# Fitting a minibinder to a UPF0102 protein

A leucine near the end of a target helix sits at the center of this site, with a glutamate and a loop lysine offering charged partners nearby. The target is UPF0102 protein A3J67_02570, from an unclassified member of the Parcubacteria group.

Target sequence: MISDRITIGKIGENLAAEYLKKERYAILDRNFKTKIGELDIIAKDRKNVLVFIEVKTLAVPEKNFKTEQRIFPEDHLSPSKLKKLLRLAELYCALHGDKISSDAERRIDLVAIDLDLASGKTHIRHLENIMP

Our starting minibinder, 93 residues long: LSKVSKDGKATPKEQIEIIEAVKRFKEVFTNPKSTDQEKLDAITDLYLYADADLLQMLLRDLLKEHQDYAKKNGLDDEMTRKAINAMKYMLGQ

This is the structural model for those sequences.
Amino acid sequence: MISDRITIGKIGENLAAEYLKKERYAILDRNFKTKIGELDIIAKDRKNVLVFIEVKTLAVPEKNFKTEQRIFPEDHLSPSKLKKLLRLAELYCALHGDKISSDAERRIDLVAIDLDLASGKTHIRHLENIMP
Amino acid sequence: LSKVSKDGKATPKEQIEIIEAVKRFKEVFTNPKSTDQEKLDAITDLYLYADADLLQMLLRDLLKEHQDYAKKNGLDDEMTRKAINAMKYMLGQ
């Protein structure tokens, strides 16, 4: 169902935001949408590095969270998606040039979430610096 | 990351698109009924051509016109500021 997929994505994004707050990230923005795409979460880590977080959520039964041979959320990141994230990150910095210098340290991360719809249990993986 | 080739030369089609993007930016930012999304889209359209020599030539005047319009009309909202930031960024490339 389209509504179920949207709901799972929103649950995943909220879980990622709470995870990042517990990891002492400062959330700056969420759901930055443009005609060329969107950034899910923009934050600063403990070292004040600007981090653009892509969130991927899959519905996975808890018994399968650790199965090595399944498809993981991060396996769906294509080179074209990564290039789009870089373009969006640069645009974000351009729009905030009074607060973010053009040479500021920045990275793109993935927060990958397995969600068991029956139990509500989750497994979160945080992959830092997913750009080549 | 720009739509334009690495030598900065826009094709005739791209030149038309650049001129229309500048025209759209002026229309959107001088219309009090424009939404924040329309303003962001107008900025994004310029950004897509940031490497083009033609846009670089037009941006200096566009930035000044935008700043003058904002000052004359007392505009200090977020999208007006973001447009200034983005154009300054594009000019620094």

That leucine is target Leu95, and the binder meets it with helices 2 and 4. We compare each candidate with the incumbent, the best design so far. All structures and binding changes here are computational predictions, not experimental observations.

## Helix 4 and the amino terminus

Introducing glutamate in place of binder Lys82 sharply decreases predicted affinity. The lysine lies against target Leu95 and His96. With glutamate, the complex cannot be modelled reliably, so we cannot say which interactions suffer. We keep lysine.

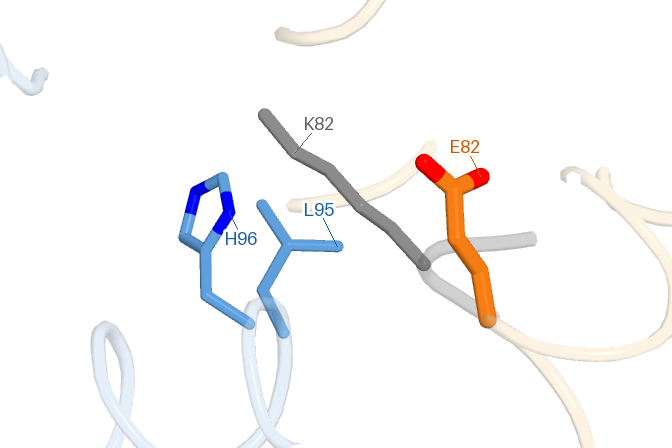
Glutamate (orange) in place of binder Lys82 (gray), with target Leu95 and His96 in blue. Only one of the repeated predictions is pictured each time, with dashes for its possible hydrogen bonds; the discussion ignores those that don't recur across predictions.

Serine in place of binder Asn85 renders the design about equally potent in predicted binding. Asparagine touches target Leu95, Gly97 and Asp98, hydrogen bonding to Asp98 and the Leu95 backbone. Serine bonds instead to the backbone of target Ala94 and Gly97, apparently an even trade. Asparagine stays.

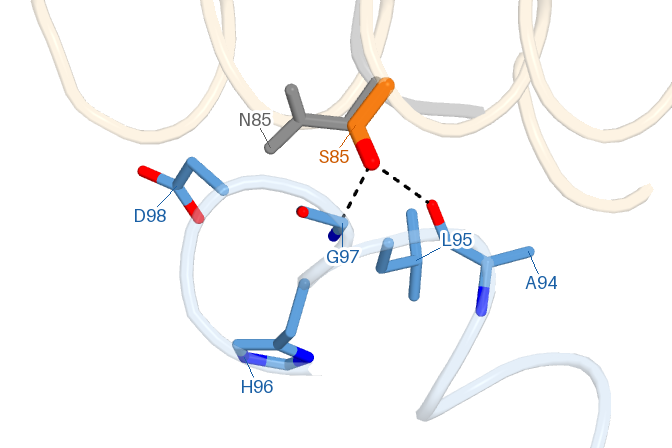
Serine in place of binder Asn85, beside target Ala94 through Asp98.

For predicted binding, tyrosine in place of binder Leu1 is inconsequential. The terminal leucine touches target Arg87 and Glu90, and its backbone hydrogen bonds to that arginine. Tyrosine retains only the packing against Arg87, suggesting that the other contacts matter little. The incumbent stands.

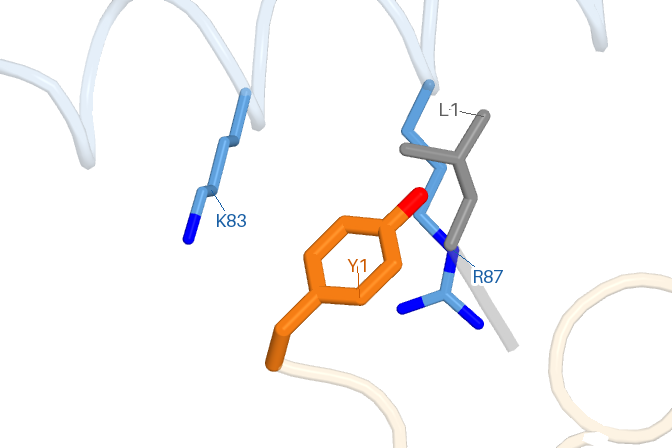
Tyrosine in place of binder Leu1 near target Lys83 and Arg87, with the old binder overlaid on the new pose.

## Around target Glu90 and Ala94

With lysine in place of its Ala50, the binder is expected to outbind the incumbent. The alanine, in the loop after helix 2, has no lasting contact with the target. Lysine is long and positively charged, and its new salt bridge to target Glu90 probably explains the gain, even as binder Leu1 stops packing against target Arg87. This candidate becomes the incumbent.

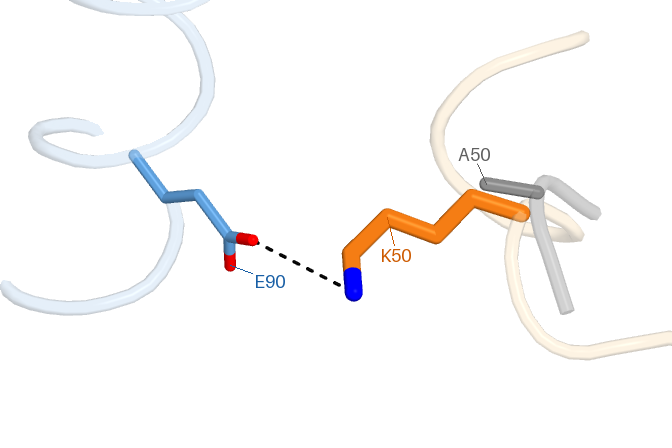
Lysine in place of binder Ala50, with target Glu90.

The candidate with phenylalanine in place of binder Tyr47 should, by prediction, bind more tightly than the incumbent. This helix 2 tyrosine hydrogen bonds to target Glu90 and the Arg87 backbone while resting against Glu90 and Leu91. Phenylalanine gives up both bonds, keeps the packing and adds target Ala94. Perhaps the hydroxyl's bonds never repay the cost of taking it out of water. We carry Phe47 forward.

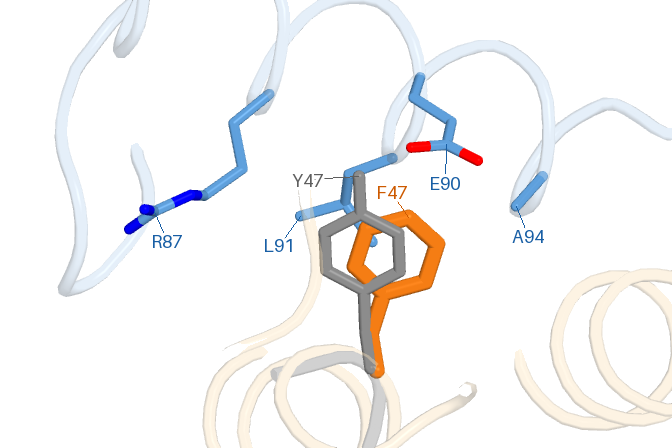
Phenylalanine in place of binder Tyr47, among target Arg87, Glu90, Leu91 and Ala94.

With tyrosine in place of binder Lys50, the modelled interaction is preserved. The salt bridge to target Glu90 gives way to a hydrogen bond and packing with the same residue. Reaching that glutamate may therefore matter more than carrying a charge. Lysine remains.

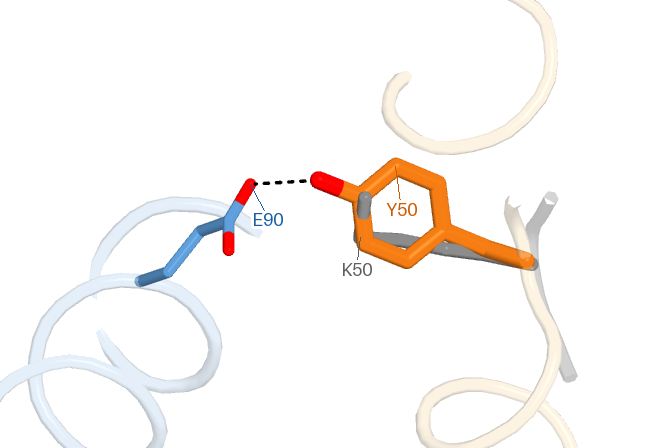
Tyrosine in place of binder Lys50, with target Glu90.

Introducing proline in place of binder Ala86 greatly decreases computed affinity. This helix 4 alanine shares a backbone-to-backbone hydrogen bond with target Ala94. Proline lacks an amide hydrogen and tends to distort helices, so it plausibly disrupts this close approach, though the candidate has no trustworthy bound structure. We keep alanine.

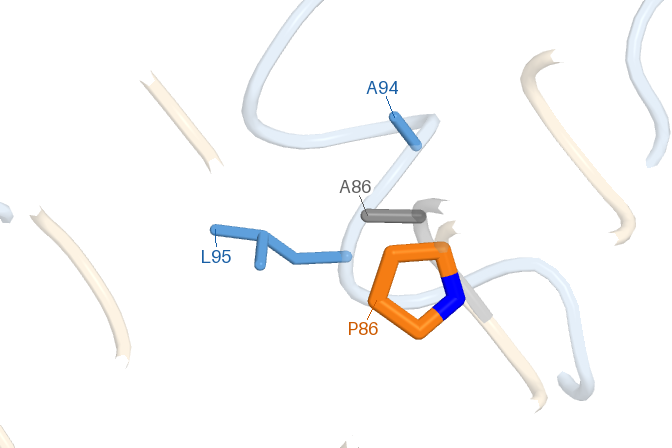
Proline in place of binder Ala86, near target Ala94 and Leu95.

Glutamine in place of binder Phe47 renders the design far less potent in predicted binding. The ring covers target Glu90, Leu91 and Ala94, whereas glutamine holds only Leu91. A flexible, polar side chain seems a poor substitute for a broad nonpolar face, and phenylalanine stays.

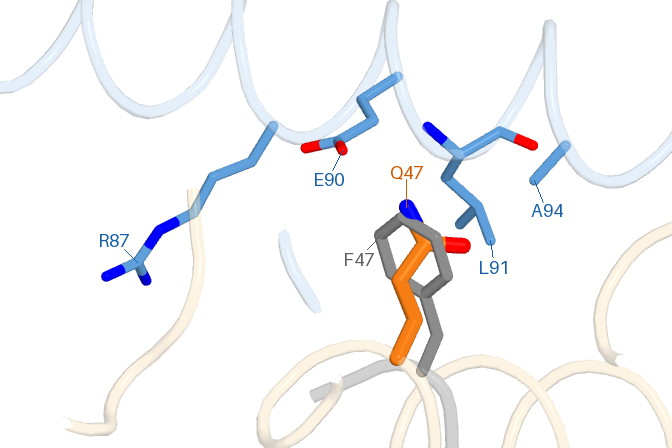
Glutamine in place of binder Phe47, among target Arg87, Glu90, Leu91 and Ala94.

## The neighbors of target Leu95

For predicted binding, serine in place of binder Asn85, now alongside Phe47 and Lys50, makes little difference. Hydrogen bonds to target Leu95 and Asp98 again give way to bonds with the Ala94 and Gly97 backbone, and this time packing against Leu95 survives. The incumbent is unchanged.

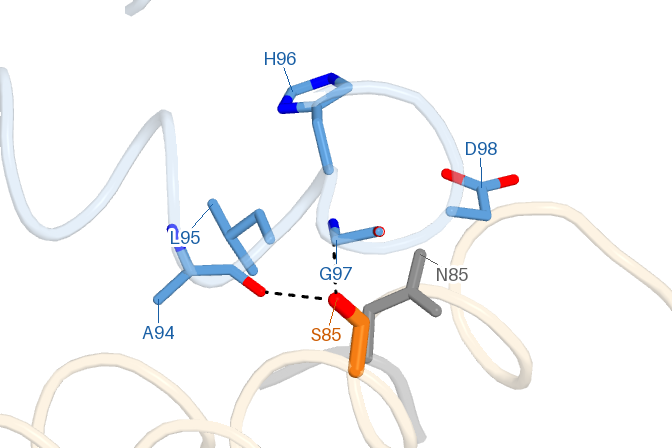
Serine in place of binder Asn85, along target Ala94 through Asp98.

With glutamate in place of its Lys82, the current binder is expected to track the incumbent closely. Glutamate still leans on target Leu95 and replaces packing against His96 with a hydrogen bond, while binder Asn85 loses touch with target Gly97. Recall how badly this mutation fares in the starting design. Perhaps binder Phe47 and Lys50 now steady the complex enough to tolerate it. We retain lysine.

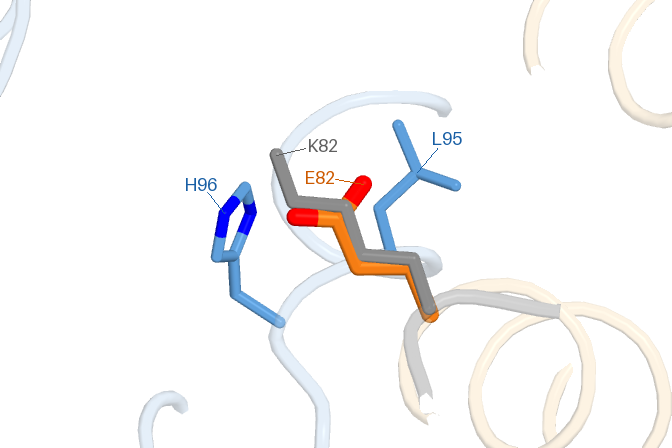
Glutamate in place of binder Lys82, beside target Leu95 and His96.

The candidate with threonine in place of binder Leu40 is predicted to bind about as well as the incumbent. From helix 2, leucine spans target Thr34 and Leu95, while threonine only grazes Lys33 and Thr34. Binder Gln37 and Asp41 gain hydrogen bonds to the backbone of target Lys33 and Lys35, respectively, which may compensate, although binder Thr44 loses its packing against Lys35. Leucine stays.

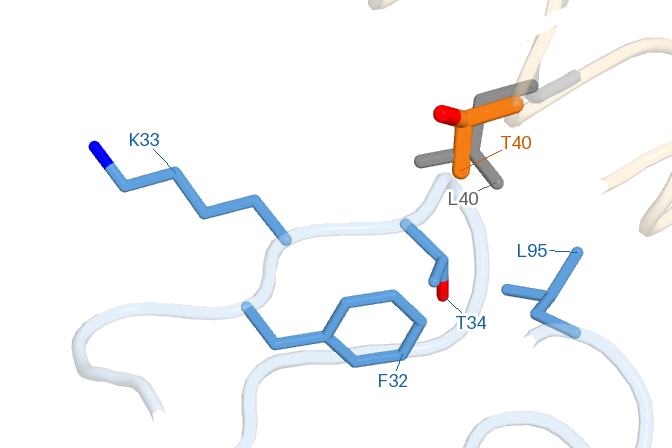
Threonine in place of binder Leu40, with target Phe32, Lys33, Thr34 and Leu95.

With asparagine in place of binder Leu40, the modelled interaction is greatly weakened. Asparagine exchanges leucine's packing for a hydrogen bond to the backbone of target Lys33. Lost packing alone cannot explain this, since threonine also lets go of target Leu95. The difference may be that no neighbors gain bonds here. We discard this candidate.

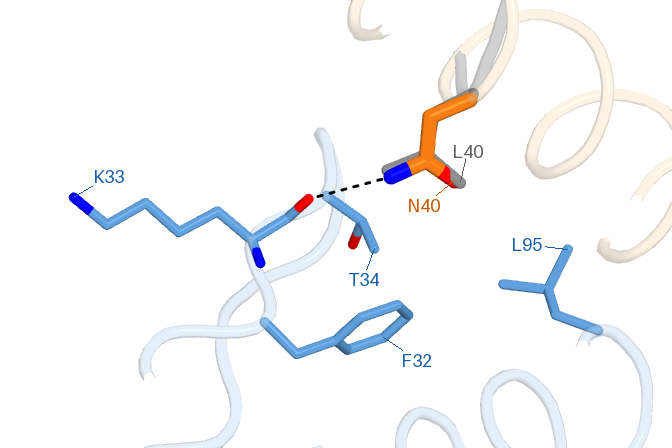
Asparagine in place of binder Leu40, with target Phe32, Lys33, Thr34 and Leu95.

## Binder helices 1 and 4

Introducing lysine in place of binder Ile19 increases predicted affinity. Neither side chain at this helix 1 position makes sustained contact with the target, so the contacts do not explain the gain. This candidate becomes the incumbent.

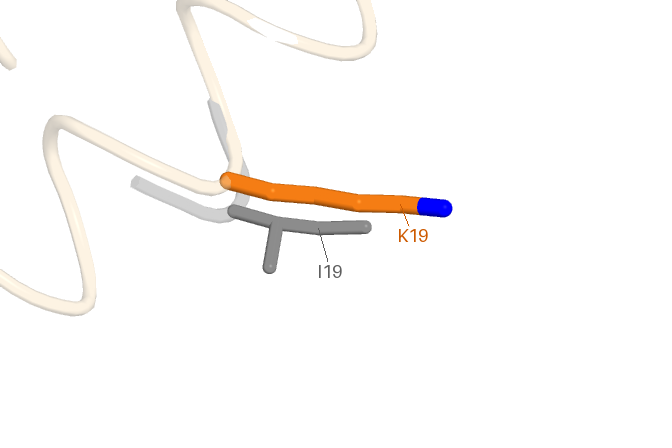
Lysine in place of binder Ile19, with no target residue close enough to draw.

Serine in place of binder Asn85, with Lys19 present, renders the design neither more nor less potent in predicted binding. Serine again bonds to the backbone of target Ala94 and Gly97 and touches Leu95, while binder Leu1 loses its backbone bond to target Arg87. Either small polar residue seems to suit this stretch of target backbone, and we keep asparagine.

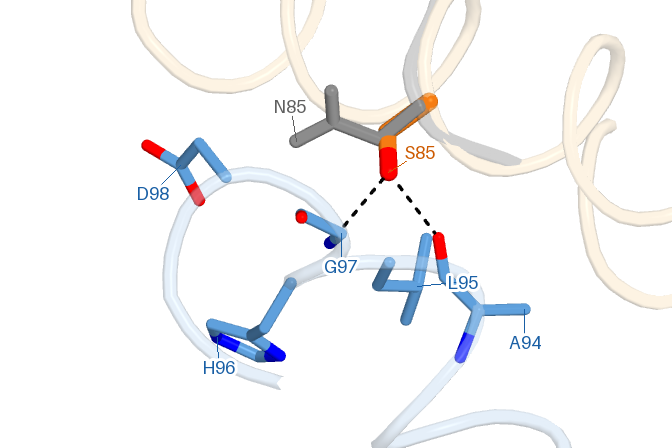
Serine in place of binder Asn85, facing target Ala94 through Asp98.

## The target's Lys35 loop

For computed binding, glutamate in place of binder Asp45 is of little consequence. The longer acid on helix 2 keeps the salt bridge to target Lys35 but not the packing against it, and binder Ala86 stops packing against target Ala94. The conserved charge pair may be enough. Aspartate stays.

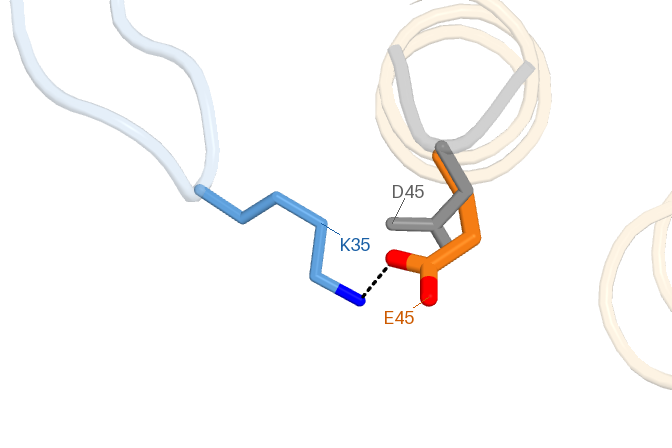
Glutamate in place of binder Asp45, with target Lys35.

With valine in place of its Thr44, the binder is expected to keep pace with the incumbent. Threonine touches target Lys35, Ile36 and Leu91, and valine retains Lys35 and Ile36. Binder Asp45 and Ala86 also lose packing against target Lys35 and Ala94, respectively. The two side chains share a branched shape, which may matter more than the hydroxyl. We keep threonine.

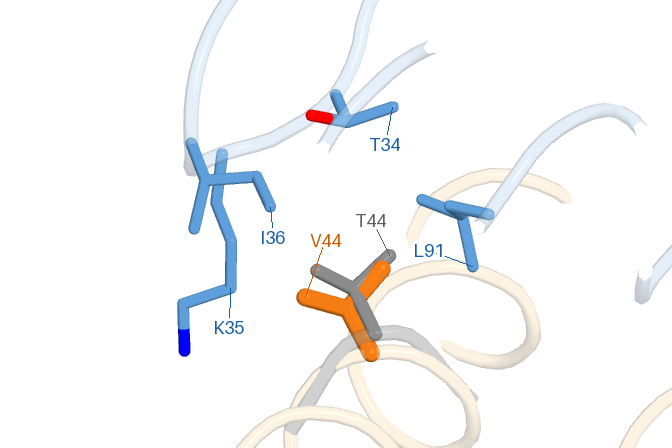
Valine in place of binder Thr44, among target Thr34, Lys35, Ile36 and Leu91.

## The whole interface

The best design carries lysine in place of Ala50, phenylalanine in place of Tyr47 and lysine in place of Ile19. It is predicted to bind far better than the starting design, through a confidently modelled interface.

Its sequence: LSKVSKDGKATPKEQIEIKEAVKRFKEVFTNPKSTDQEKLDAITDLFLYKDADLLQMLLRDLLKEHQDYAKKNGLDDEMTRKAINAMKYMLGQ

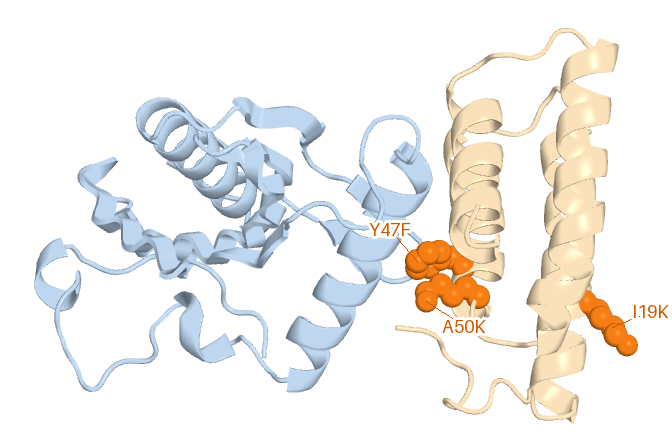
The final complex, with the target pale blue, the binder pale orange and the mutated side chains as orange spheres.

So what does this target want? The predictions favor a nonpolar aromatic ring at binder position 47, over target Glu90, Leu91 and Ala94, and a side chain at 50 that reaches Glu90, whether lysine or tyrosine. They also favor lysine at 19, for reasons unexplained.

Around target Leu95, the modelled interface rests on binder Leu40, Lys82 and Asn85, together with the untested Ile43, while Tyr89, also untested, hydrogen bonds to target Glu90. Threonine at binder position 40 and serine at 85 are tolerated. Facing target Lys35, either acid serves at binder position 45, and either threonine or valine at 44.

In the binder, the predictions argue against proline at 86, where alanine fits closely against the target backbone, and against glutamine at 47 or asparagine at 40. Glutamate at 82 calls for caution, because its predicted cost depends on the rest of the design.